Side-chain edits in a minibinder against a TetR family regulator

The target was a TetR family transcriptional regulator from Actinomycetes: MDEDGIRARIREAAFEEFTAHGFKGATVRGIAEAAGVSLGMVQRHFPSKDELRRACDTHVLAVLREVRDSVIAVDAAPGGALPGTAQQAVARLAPYLAMALLRDNGSTAEWFDELTELYGTTLTSGGLGITIPADEDAEAVMAVHAAMQMGLTVFVDQVCRRLGGAELDAEMAYRIGRARLFLASEQLVSPEHADRIRESLARHAAEGGTAQ

The starting binder had 63 residues in three helices: SKKTKKLKEFLKELKKGTKNKKAKKILKSLIKLIEENDDEDSLVIIGNVVNFAMPFVLILMRS

Co-folded model of the target and the binder:
Amino acid sequence: MDEDGIRARIREAAFEEFTAHGFKGATVRGIAEAAGVSLGMVQRHFPSKDELRRACDTHVLAVLREVRDSVIAVDAAPGGALPGTAQQAVARLAPYLAMALLRDNGSTAEWFDELTELYGTTLTSGGLGITIPADEDAEAVMAVHAAMQMGLTVFVDQVCRRLGGAELDAEMAYRIGRARLFLASEQLVSPEHADRIRESLARHAAEGGTAQ
Amino acid sequence: SKKTKKLKEFLKELKKGTKNKKAKKILKSLIKLIEENDDEDSLVIIGNVVNFAMPFVLILMRS
């Protein structure tokens, strides 16, 4: 096995160990055992656990971007869907992302920013062409939208448990997807009421800016 | 199969309910994924791929 194959094997073992045990709970020795290599071999390729984490993060981000691009550019490829390796990788990403976002190990802010860029780039300039109205706070809209989508990623296991399922399978994806459609389409605040609130906020901002 | 039937029907109804060409293409691709991978070993793969794609589909359907 060449150097690239050994590094990939160690990175995959690290990904699985970080997913299962968290960053703090995973050990370089445990990663070496899972990869079927010596501790010294791991340390030669990755001098620290932080470098192992960084390699995993870089790989996961690359997979997420490939998946996003495949979804967005579906009309450009035969079959239109994800490559088989990316399909398999998608099933493993959510627990890793939940670990990365929930664990305060110095990388949570970086992950939040990377995922916000992934969702935001997709919404605006990245292929979907969604326009946020000029009278809305675009940065706040994008950050809040990303946080809401990340919330489902972070809690997907708990959502599945609450609904009586063990994992995110096709039946669970149906129930979650239908619930997303309901929340997106039902008017928890009527359009007329929302307009009155927005108009009131605009008046108060204008009055505060001139009167104060 | 029976375990993917509701999901496939749901995606087909979303596809019929949108005028957005990109959303239709994404939904067509997801339906094809289900039809080509209709076995027990694929159910979690299907679930995760659909769940990943759904936020993009729903945003596109707003237009």

The site was largely hydrophobic. Binder helix 1 lay along target residues A170 to L181, helix 2 ran beside V71 to G80, and helix 3 stretched from around L168 to I130. Below, residues numbered up to 63 are the binder's, and higher numbers are the target's. Nothing was measured experimentally, so all structures and binding effects are computed predictions. Each design was made from the best so far, called the template, and compared with it.

The first design was K22R/I46Y. K22 had touched L128 and hydrogen-bonded to the I72 backbone, while I46 grazed A170. It ranked far lower. No reliable complex was predicted, leaving no contacts to explain why.

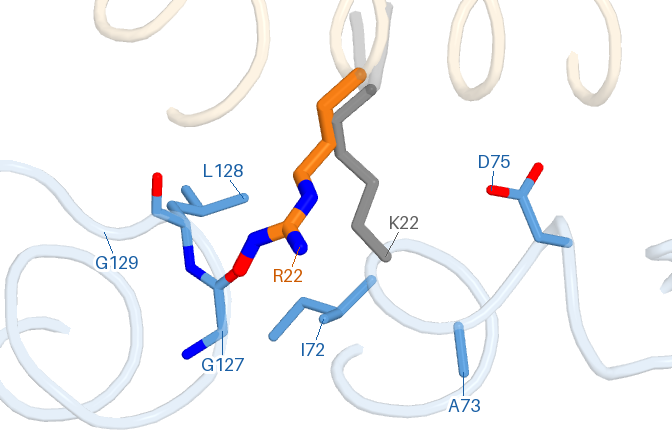
K22R near target I72, D75 and L128, with the old side chain gray, the new one orange and target residues blue. Dashes in these pictures mark polar contacts in a single prediction; the text goes by what most predictions agree on, which may be fewer bonds.

L7M/L14F/K22Y/L58V changed K22 and three leucines: L7 against A170, A173 and Y174, L14 against L181, and L58 against R180 and L181. This was computed to be strongly unfavorable. The binder could not be placed confidently, and no single edit could be blamed.

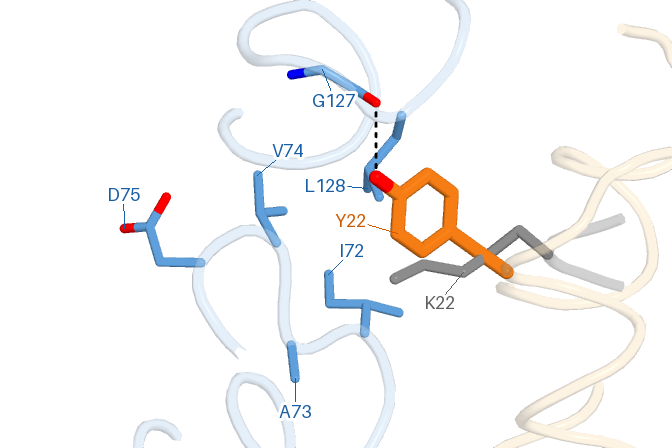
K22Y near target I72, V74 and L128.

In F10E/K25Y/I45L/G47I, F10 had rested on Y174, G177, R178 and L181, K25 on V74, and I45 on Q87, while G47 skimmed L168 to A170 and A173. The design ranked far lower, without a dependable pose. Charge on a hydrophobic patch or bulk replacing glycine could have been responsible.

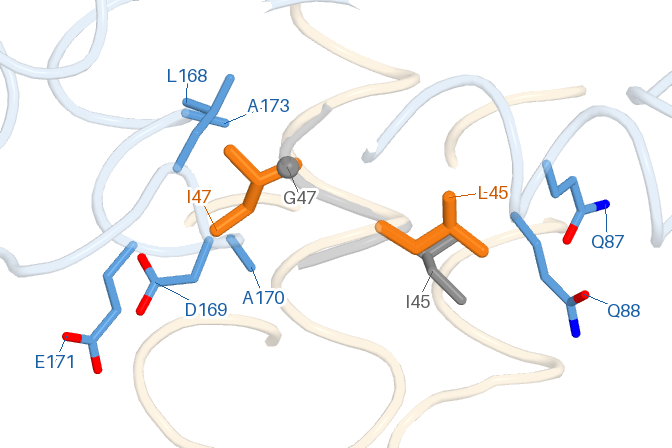
I45L/G47I laid onto the template's pose, near target Q87, L168 and A170.

K25A/L33F replaced the lysine on V74 and a leucine that scarcely reached Q87. It ranked higher and became the template. A25 touched V74 and D75, F33 lay against Q87 and Q88, K22 gained a salt bridge to D75, and S29 hydrogen-bonded to the L82 backbone. Together, the edits may have seated helix 2 better.

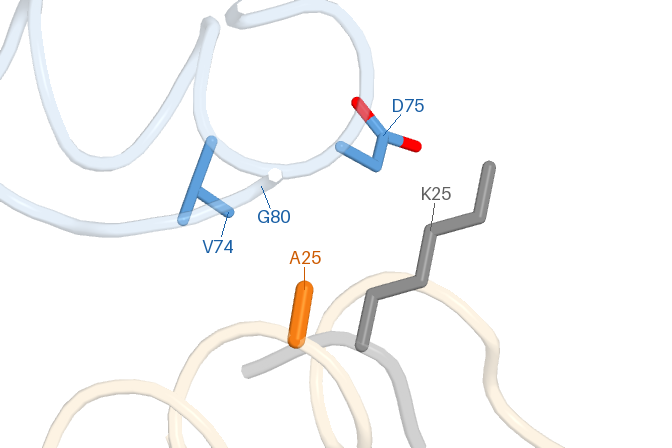
K25A near target V74, D75 and G80.

F10I/N51Y altered the ring beside Y174 and an asparagine touching L168. The pair was computed to be unfavorable. Y51 reached L152, V156 and I176 and hydrogen-bonded to T153, but I10 lost G177 and L181, and K22 lost its bond to I72. Those losses perhaps outweighed the tyrosine's gains.

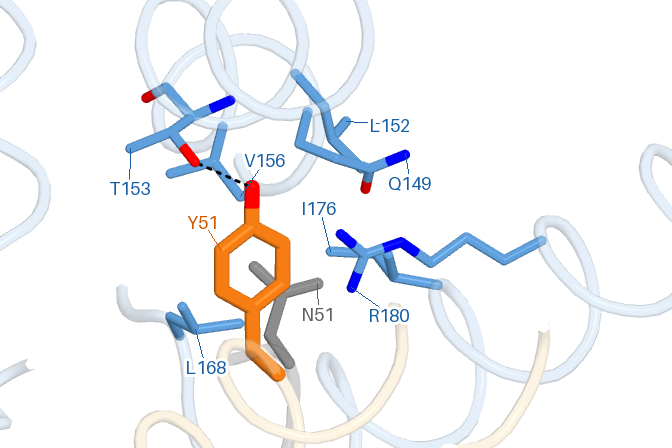
N51Y near target L152, T153, V156 and I176.

V50P/F56L edited helix 3, where V50 met A173 and F56 met Y119, T122, L123 and L128. The ranking fell sharply. L56 kept only T122 and L123, P50 hardly reached A173, and the backbone hydrogen bond between L43 and A170 disappeared. Proline probably strained the helix, while leucine filled less space than the ring.

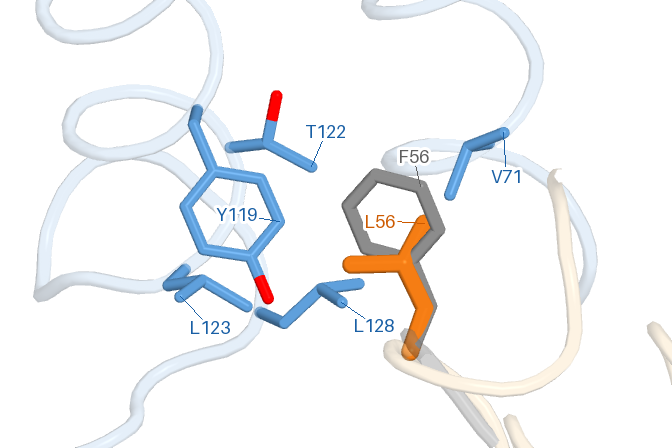
F56L near target Y119, T122, L123 and L128.

Next came I45V/N48R/A53F/S63Q. I45 and N48 had both touched A91, whereas A53 and S63 had no lasting contacts. Computed to be favorable, this set became the template. V45 stayed on A91, R48 hydrogen-bonded to the A91 backbone and reached A94 and P95, and Q63 bonded to the L128 and G129 backbones. F53 settled among V67, V71, L82, Q87 and V90. Filling that mostly hydrophobic hollow plausibly helped, though the edits were not tested separately.

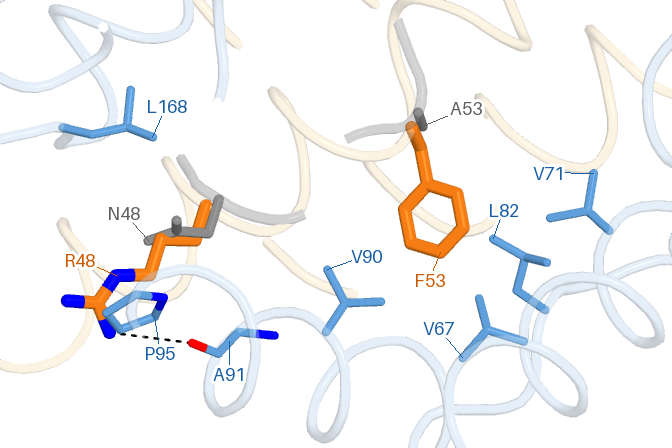
N48R/A53F near target V67, V71, L82, A91 and P95.

L14I/K22N/A25Q/N51P changed L14 on L181, K22 on I72, V74 and D75, A25 on V74, and N51 on L168. It ranked far below the template. Q25 bonded to the D75 backbone, but I14 left the target, N22 kept only V74, and P51 shifted to A173. The lost salt bridge and a mid-helix proline were both plausible costs.

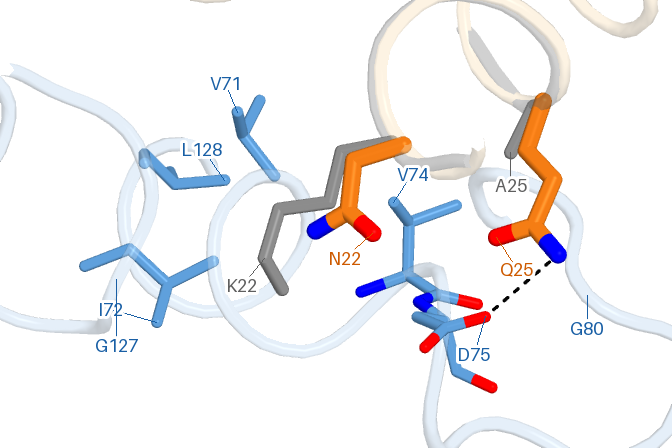
K22N/A25Q near target I72, V74, D75 and G80.

G47R/Q63M replaced the glycine facing L168 to A170 and the glutamine bonded to L128 and G129. The result was strongly unfavorable, with no trustworthy placement computed. Arginine may not have fitted, and methionine lacked glutamine's hydrogen-bonding amide.

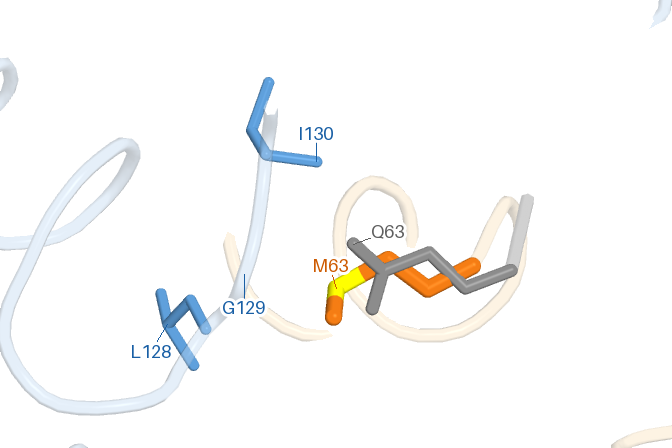
Q63M laid onto the template's pose, near target L128, G129 and I130.

K28S/S29Y/L43H/Q63G edited residues that all hydrogen-bonded to target backbone: K28 to G79, S29 to L82, L43 to A170, and Q63 to L128 and G129. This design ranked lower. H43 kept its bond, which used the main chain, and Y29 bonded to Q87 instead. S28 and G63 lost steady contact, which likely contributed.

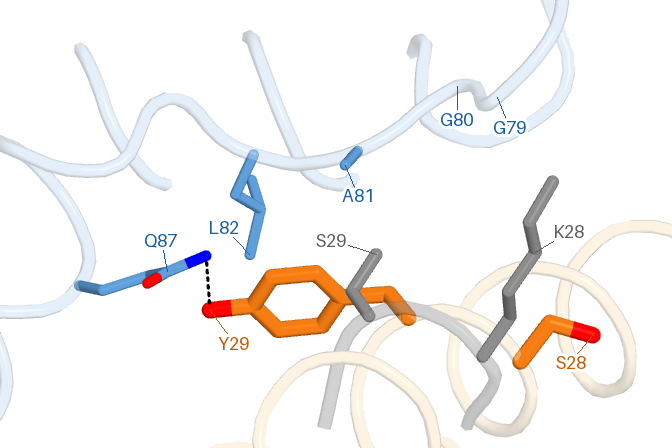
K28S/S29Y near target G79, L82 and Q87.

K6Y/F10L/V49F/I59F involved K6 and F10 around Y174, V49 on Q87 and A91, and I59 on L123 and I130. It was computed to be very unfavorable. Y6 stayed on Y174, F49 met L82, Q87 and V90, and F59 added H145, but L10 lost R178 and L181. New rings elsewhere apparently could not make up for F10, or were themselves too bulky.

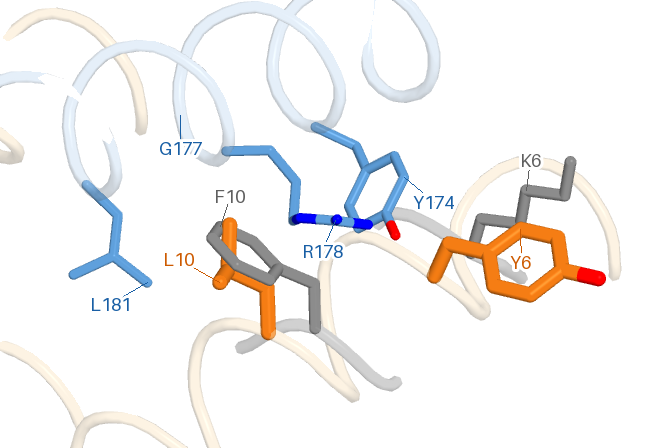
K6Y/F10L near target Y174, G177, R178 and L181.

A25K/N51H restored the lysine beside V74 and replaced the asparagine on L168. The ranking was essentially unchanged, so the template stayed. K25 added D75 and G80, and H51 added L152 and V156, while K28 lost its bond to G79. Gains and losses may have cancelled.

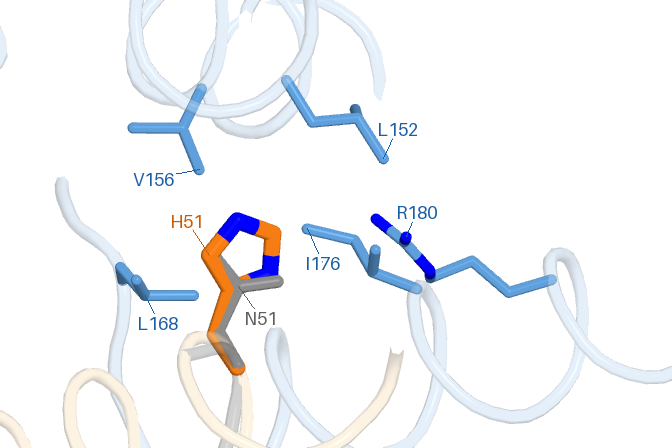
N51H near target L152, V156 and L168.

In K3Y/K21E/G47D/L60F, K3 had only brushed A170 and E171, K21 had grazed D75, G47 had sat near D169, and L60 had rested on L128. The design ranked far lower, and its binding mode was uncertain. New carboxylates near D75 and D169 could have been repelled.

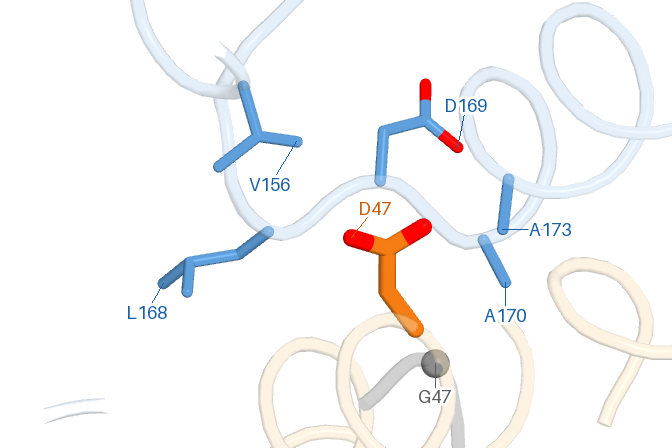
G47D near target L168, D169 and A170.

R48K/P55S exchanged the arginine bonded to A91 and a proline lying against Q149 and R180. The computed effect was roughly neutral, and the template was kept. K48 touched A91 and L168 without the hydrogen bond, while S55 bonded to Q149 and R180, possibly compensating.

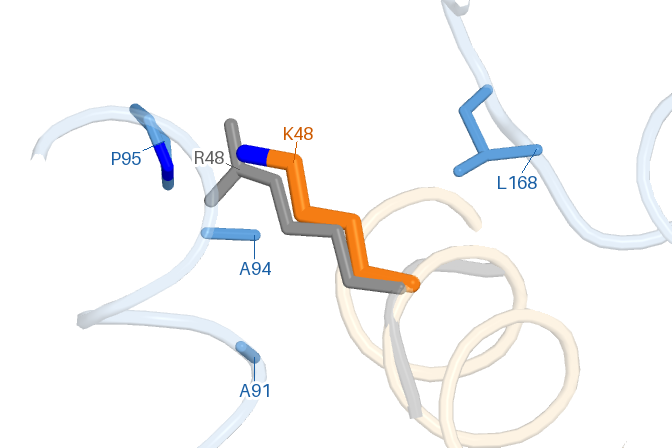
R48K near target A91, A94, P95 and L168.

K6P/S29F/F53V/I59F changed K6 on Y174, S29 on L82, F53 in its hollow, and I59 on L123 and I130. A large drop in rank followed. P6 still met Y174, F29 spread over G80 to L82 and Q87, and F59 added H145, but V53 had no stable contact. The emptied hollow and a proline in helix 1 were likely liabilities.

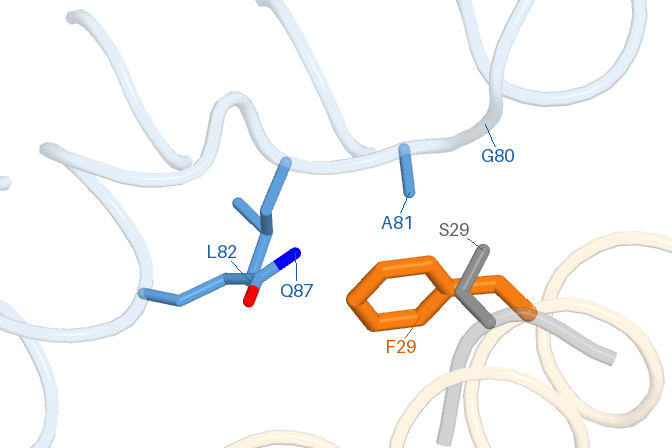
S29F near target G80, A81, L82 and Q87.

F10N/I59H put polar side chains where F10 had spanned Y174 to L181 and I59 had met L123 and I130. This was computed to be unfavorable. H59 kept both neighbors, whereas N10 held only Y174, suggesting again that shrinking F10 left a hydrophobic surface poorly covered.

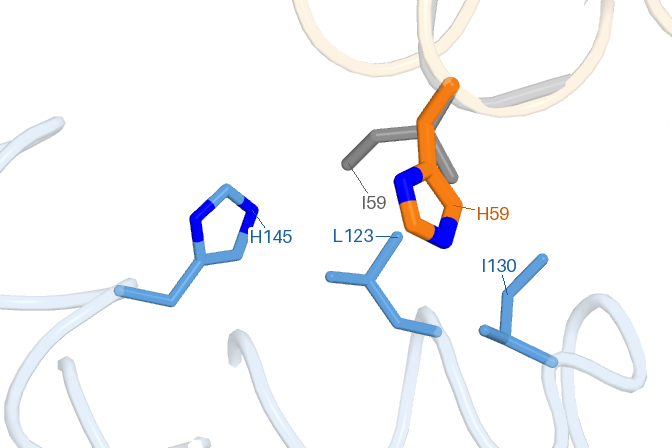
I59H near target L123, I130 and H145.

The best design overall carried K25A/L33F/I45V/N48R/A53F/S63Q and ranked far higher than the start, with a confidently predicted interface: SKKTKKLKEFLKELKKGTKNKKAKAILKSLIKFIEENDDEDSLVVIGRVVNFFMPFVLILMRQ

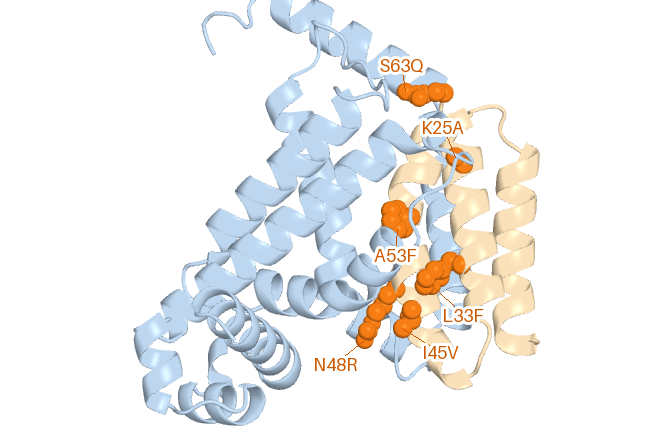
The final complex, with the target pale blue, the binder pale orange and side chains that differ from the start as orange spheres.

The predictions favored a broad hydrophobic face anchored by aromatic rings: F10 against Y174 to L181, F52 and F53 around V67 and V90, and F56 by Y119 and L128, with F33 on Q87. Aliphatic L7, L14, L58, I59 and L60 filled in around them. At the edges, they favored polar side chains able to reach target backbone, namely K22, K28, S29, R48 and Q63, with K22 and R62 pairing with the acidic D75 and E186. Positions 25, 48, 51 and 55 tolerated some paired changes.

The predictions disfavored designs that shrank F10, F53 or F56, replaced K22, added prolines within helices, or put a side chain on G47 facing L168 to A170. Those edits always came with others, so each caution is an inference. Extra contacts elsewhere did not rescue any design that gave up one of those aromatic anchors.